Side-chain substitutions in a nanobody modelled against a DUF2262 protein

The target is a DUF2262 domain-containing protein from Betaproteobacteria, possibly a single domain of it, and the starting binder is a nanobody of 120 residues.

Target sequence: MFDFLRQRRFEDSELGQFTRVRTMWFPVKTQDCLCVSMEGGKEQPSSEVVEVARRLLREPNHLVQAAESFVRSHDGAQEFIAGHGELVCDGFTVYESGKFSVEFSLTGWADAMITVPFEGSEPCAVSLGD

Starting design: QVQLVETGGGLVQAGGSLRLSCAASGNIVIIYWMGWFRQAPGKQRELVAAITSSGRTIYADSVKGRFTISRDNTKGSVYLQMNSLKPEDTAVYYCAARLVTLDVLKKAYWGRGTQVTVSS

Modelled complex:
């Protein structure tokens, strides 16, 4: 999966290794777990962003389920999704603010992006793009 | 650049089996999911099966119990075991993946497809 890592690397003892693409840190290896991506500077994400990512991955399923239910009940998202296959969770994005979103894609419209930001433990909006 | 290369297609009699393979290559950072789609003549492309980075699998209803998707994370490969094949499974099968490269954030990529023909 990962053929090279000439880019900047950040390693967390709990989350593993990350590499930077533009303004985001992406996990280098995933072994049957949800992905968490983090905004951060060129050297590393802030310690607060990393701690949020750790918390999300300790018990991710209820957050993913809440985000999915929110999307499926959202009028605008329902129209966006209709006829475009299955909703697939891509994982979490943690922002420099310490807030996070759950990310989805569609199998029938593979470039579609569905982003569900949270306030605390509750989804609060749906952003749709492609 | 990223390439998805399918292998394993061919001609098989009804009731038979085939195994499709797809290998992803390039400067890949992460693969969010890989999957198989198919398109029969005069029909729209449809999802057959997909597998996510967390190992969750998704199947079209028409193939559940007959097809099994699996992956090899170390090779960036996905496989489709197709058992109990029927003439209606005849189609071009495409490998697809949603991934990030060193150059491009989240994008879908498609293979060129491999023909599967099930004779009655």

Numbering is sequential along each chain, with no antibody scheme applied. All structures and binding outcomes here are computed rather than measured.

The starting nanobody lies across the target's strands and adjoining loops. In CDR1, V29, I30 and Y32 cover a patch that includes target F26, P27 and C35, while W33 reaches target V88, S105, T107 and A110. CDR2 meets target C33 and E86. In CDR3, R98 and K106 form salt bridges with target D90, L102 lies against target Q7, and L105 rests on target V21, R22 and F26. Each mutant is made from the running best and compared with it.

1. R to K at position 98, in CDR3, outperforms the starting design in silico and becomes the running best. Lysine gives up the salt bridge to target D90, keeps the hydrogen bonds to the backbone of target A110 and A112, and adds one to target S105. Its compact charged tip may fit among these acceptors better than arginine's broad guanidinium group.

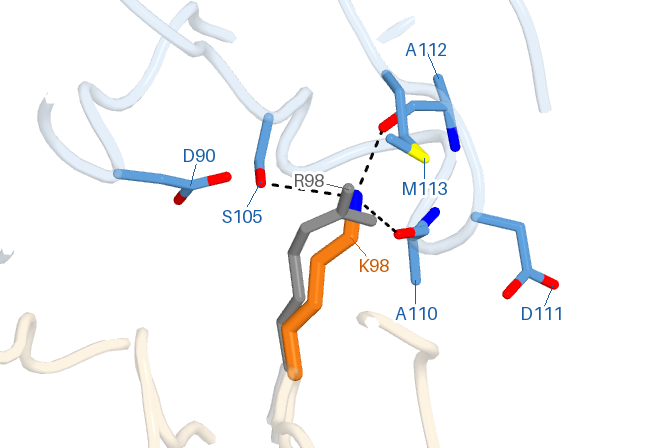
R to K at position 98 near target D90, S105, A110 and A112, with the old side chain gray, the new one orange and target residues blue. Throughout, dashed lines are the polar contacts of just the one model drawn; the description keeps to bonds found in a majority of the models.

2. With K to W at position 98, the mutant underperforms by a wide margin in silico. Tryptophan donates a hydrogen bond to target D90 and lies against target S105, A110, D111 and M113, but the bonds to the loop backbone disappear. Added bulk apparently cannot replace a well-placed cation, and lysine stays.

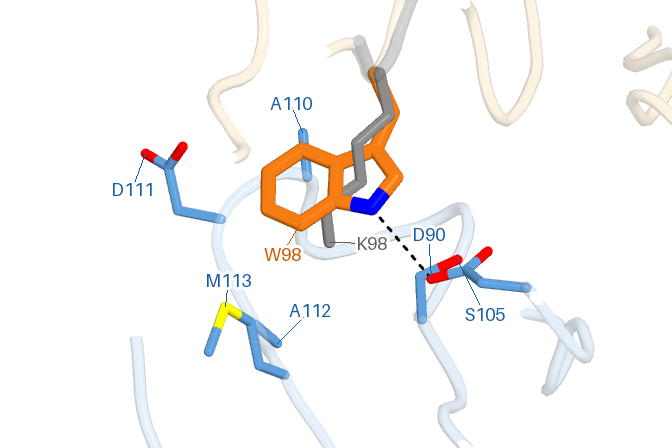
K to W at position 98, beside target D90, S105, A110, D111 and M113.

3. K to D at position 98 also underperforms heavily in silico and is discarded. No reliable binding arrangement emerges, so the new contacts cannot be read. A carboxylate cannot donate lysine's hydrogen bonds, and it would probably be repelled by target D90 and D111.

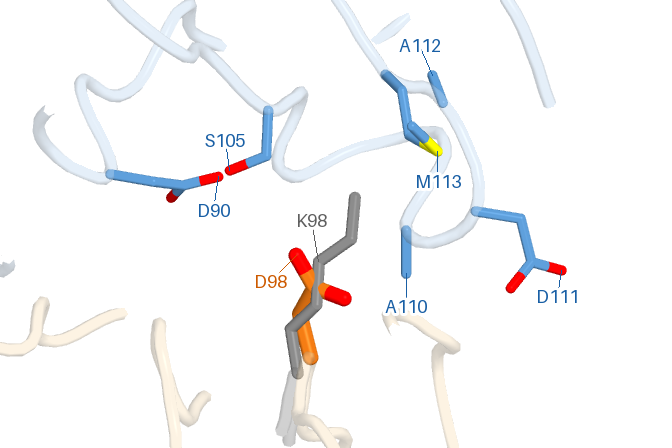
K to D at position 98, with target D90, S105, D111 and A112.

4. W to L at position 33, in CDR1, outperforms the running best in silico and is carried forward alongside K98. In the K98 design, tryptophan contacts only target A110. Leucine settles against target V88 and T107, and binder A50 also reaches T107, although binder F37 leaves it and binder R71 loses its salt bridge to target D32. A smaller hydrophobic side chain seems to suit this strand surface.

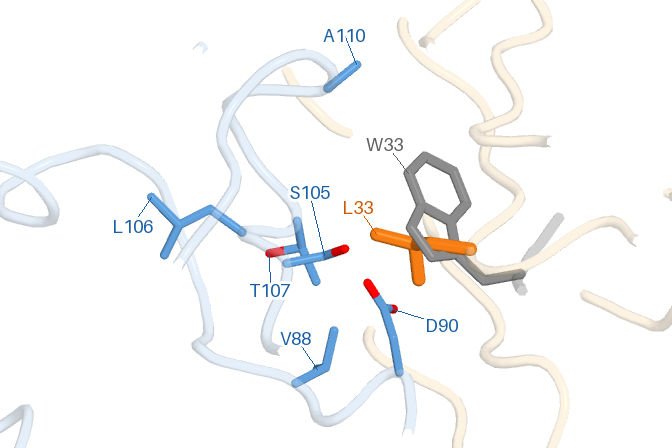
W to L at position 33, near target V88, T107 and A110.

5. Reverting K to R at position 98, now with L33 present, underperforms in silico. Arginine holds the hydrogen bond to the backbone of target A112 but loses those to target S105 and A110. Lysine is thus preferred in both backgrounds and is retained, which suggests that donor geometry matters as well as charge.

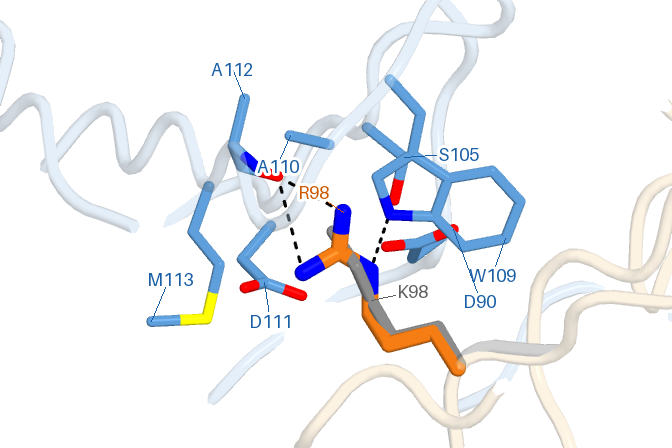
K to R at position 98, among target S105, A110 and A112.

6. For L to K at position 102, in CDR3, the running best far outperforms the mutant in silico and is kept. Leucine's contact with target Q7 gives way to a glancing one with target V21. Binder L33 and A50 also lose target T107, despite gains elsewhere. The charge finds no partner, and the distant changes hint that the loop affects how the whole nanobody sits.

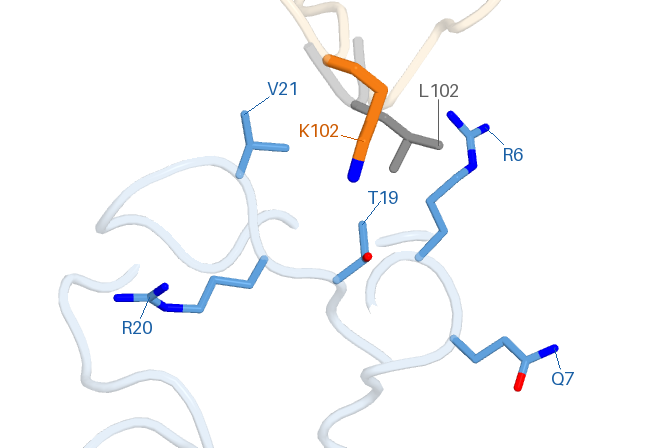
L to K at position 102, near target Q7, T19 and V21.

7. R to E at position 56, in CDR2, underperforms markedly in silico and is dropped. In the running best, arginine forms a salt bridge with target E86. Glutamate makes no lasting contact, and binder L33 and A50 part from target T107. Replacing an attractive charge pair with a repulsive one is the likely cause.

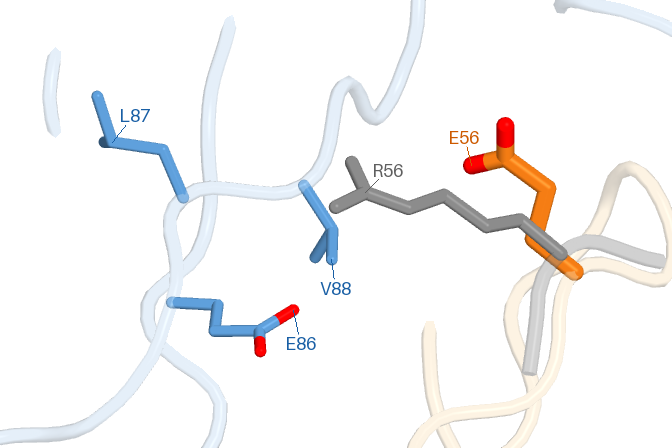
R to E at position 56, with target E86, L87 and V88.

8. L to I at position 102 performs on a par with the running best in silico, so leucine remains. Isoleucine loses target Q7 and only grazes target V21, much as lysine does, yet without the penalty. The Q7 contact therefore looks dispensable, and hydrophobic character may matter more.

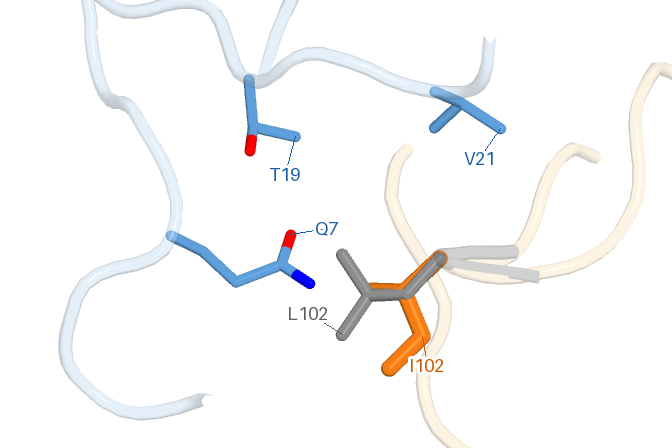
L to I at position 102, beside target Q7, T19 and V21.

9. The mutant with L to G at position 33 underperforms in silico and is set aside. Glycine has no side chain to cover target V88 and T107. Binder S54 and I58 also lose contact with target C33 and V88, respectively, although the bridge from binder R71 to target D32 returns. Since leucine beats both glycine and tryptophan, the site appears to favor an intermediate size.

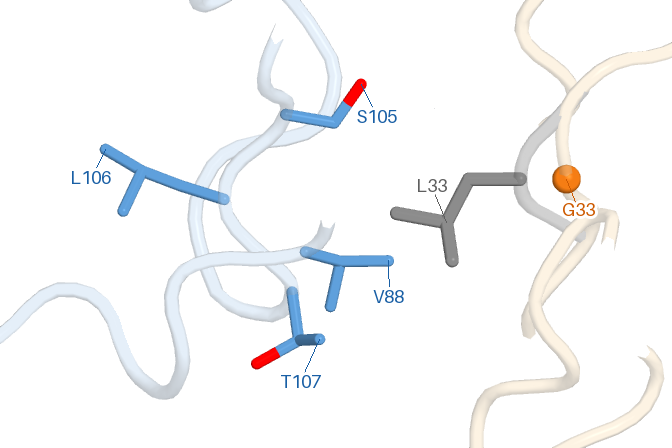
L to G at position 33, near target V88, S105 and T107.

10. S to N at position 54, in CDR2, leaves performance about level in silico, and serine is kept. Both residues rest against target C33, and the amide gains no hydrogen bond. Either small polar side chain seems adequate beside this loop.

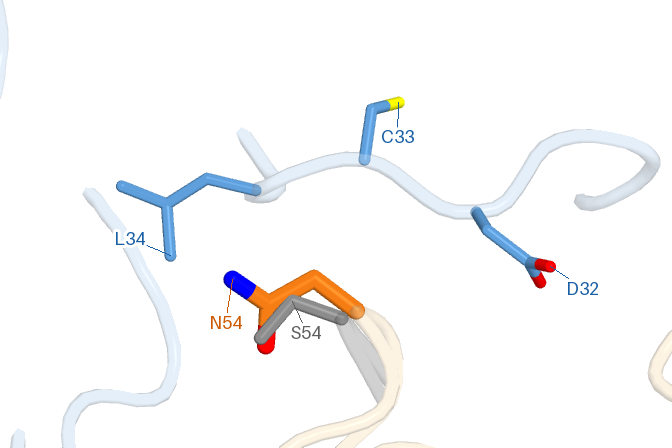
S to N at position 54, next to target D32, C33 and L34.

11. R to F at position 56 underperforms in silico, so arginine stays. The salt bridge to target E86 vanishes, the ring merely brushes target V88, and binder L33 and A50 again lose target T107. The penalty is milder than with glutamate, consistent with losing an attraction without adding a repulsion.

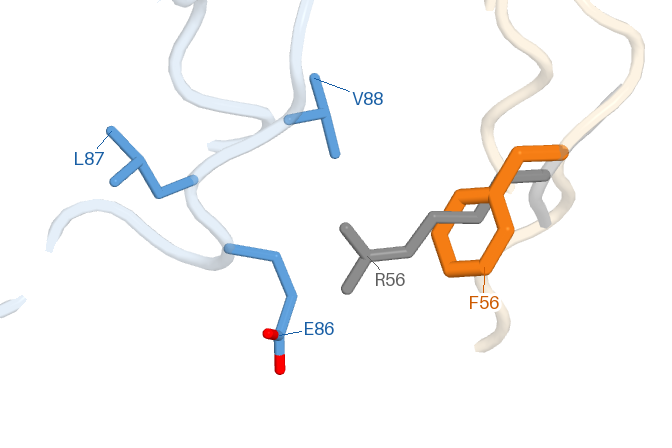
R to F at position 56, shown with target E86, L87 and V88.

12. Substituting L to N at position 105, in CDR3, yields a mutant that underperforms in silico and is not retained. Leucine nestles among target V21, R22 and F26, whereas asparagine only skims V21 and F26, and binder L33 loses target T107. A polar amide is probably poor cover for this largely nonpolar patch.

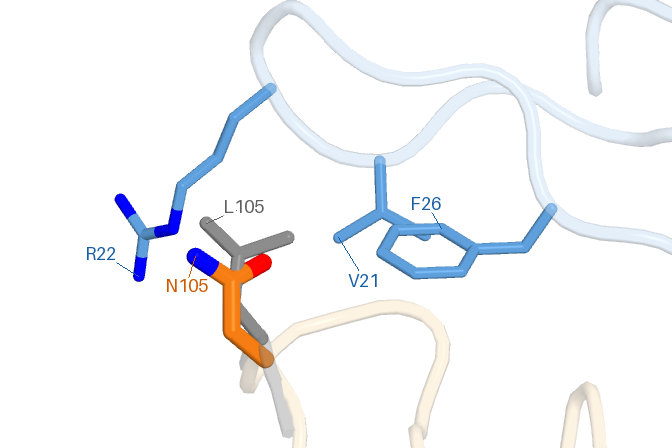
L to N at position 105, near target V21, R22 and F26.

13. Y to F at position 32, in CDR1, underperforms in silico, leaving tyrosine in place. The ring still meets target C35 and D90 and adds target F26, while binder L33 loses target T107. The hydroxyl seems useful, perhaps because it suits the polar surroundings of D90, but it has no identified hydrogen bond and the contacts do not fully explain the result.

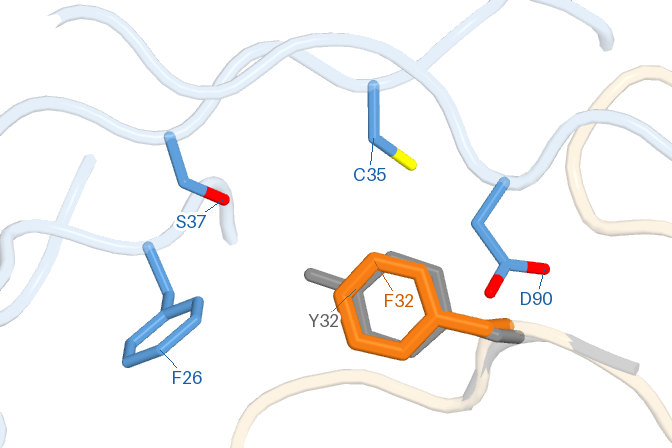
Y to F at position 32, with target F26, C35 and D90.

14. I to S at position 30, in CDR1, outperforms in silico and joins L33 and K98 in the running best. Serine trades isoleucine's nonpolar contacts with target F26, P27 and C35 for a hydrogen bond to the P27 backbone. Binder V29 takes up target F26, binder L33 reaches target S105, and binder S53 forms a backbone hydrogen bond with target D32, while binder A50, S54 and I58 lose some contacts. The small donor plausibly lets the loops settle into a better fit.

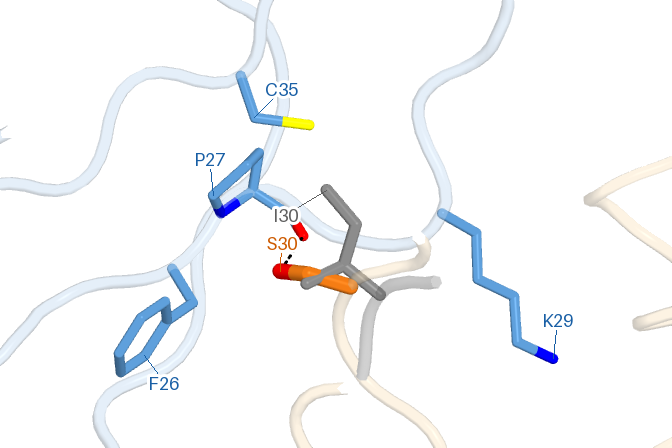
I to S at position 30, beside target F26, P27 and C35.

15. With I to S at position 58, in CDR2, the mutant roughly matches the running best in silico and is not adopted. A hydrogen bond to target E86 replaces isoleucine's contact with the same residue. Binder A50, S53 and S54 gain contacts, but S53 loses its bond to the backbone of target D90 and binder R71 its bridge to target D32. These exchanges may simply cancel.

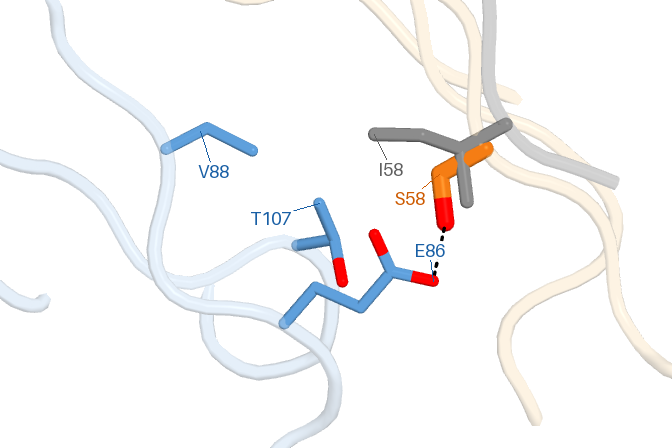
I to S at position 58, near target E86, V88 and T107.

16. L to A at position 102 underperforms severely in silico and is discarded. By now leucine only lightly touches target F4 and V21, yet with alanine, which makes no stable contact, the nanobody shifts position. Binder V29 loses its backbone bond to target K29, binder L33 leaves target S105, and binder R56 separates from target E86. Leucine's sparse contacts do not explain so large an effect; a sizeable aliphatic residue may help maintain the shape of CDR3.

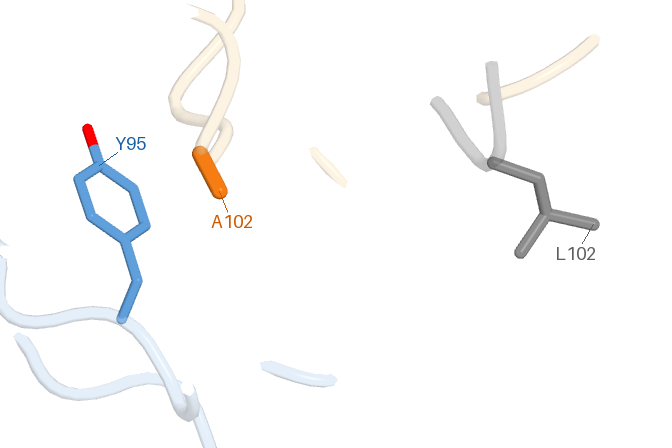
L to A at position 102, with the old binder laid onto the new pose and target Y95 drawn.

17. Y to Q at position 32 underperforms substantially in silico, and tyrosine is retained. Glutamine loses target C35 and scarcely reaches target D90. Despite a few gains elsewhere, the backbone bonds from binder V29 to target K29 and from binder S53 to target D32 break. Set beside the milder loss with phenylalanine, this suggests that the aromatic ring supports the surrounding interface and the hydroxyl adds a further benefit.

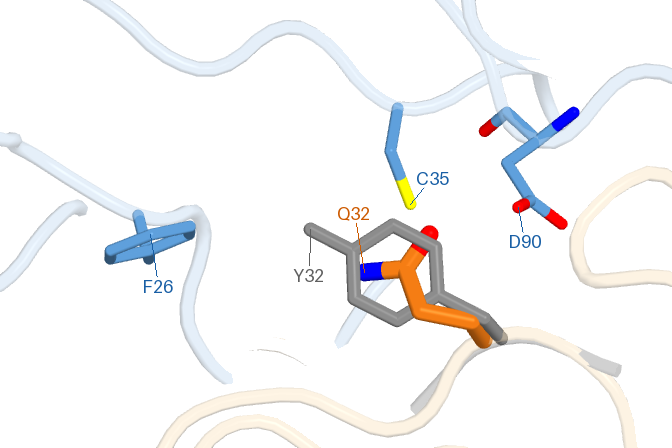
Y to Q at position 32, with target F26, C35 and D90.

The best design overall is mutant 14, which carries I to S at position 30, W to L at position 33 and R to K at position 98. It far outperforms the starting design in silico, and its interface is predicted with confidence.

Final design: QVQLVETGGGLVQAGGSLRLSCAASGNIVSIYLMGWFRQAPGKQRELVAAITSSGRTIYADSVKGRFTISRDNTKGSVYLQMNSLKPEDTAVYYCAAKLVTLDVLKKAYWGRGTQVTVSS

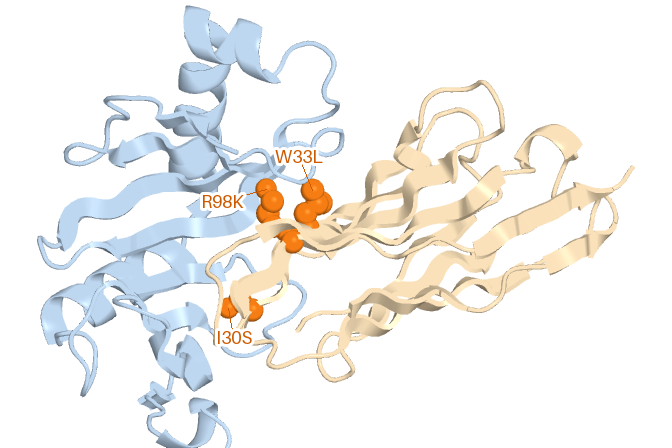
The whole final complex, with the target pale blue, the binder pale orange and side chains that differ from the start as orange spheres.

Against this target, the predictions favor precisely placed polar groups among moderately sized hydrophobic ones. Binder position 98 is best served by lysine, bonding to target S105 and the backbone of A110 and A112, and position 56 by arginine, paired with target E86. Position 30 favors a small donor, serine, for the backbone of target P27. Tyrosine suits position 32, against target C35 and D90. Leucine suits position 33, over target V88 and T107, and position 105, over target V21 and F26. Position 102 takes leucine or isoleucine despite making little contact, while positions 54 and 58 tolerate the polar substitutions tried.

The predictions argue against acidic residues at 56 or 98, tryptophan at 33 or 98, and an aromatic replacement for the charge at 56. They also disfavor removing the ring or hydroxyl at 32, shrinking 33 to glycine or 102 to alanine, and placing lysine at 102 or asparagine at 105.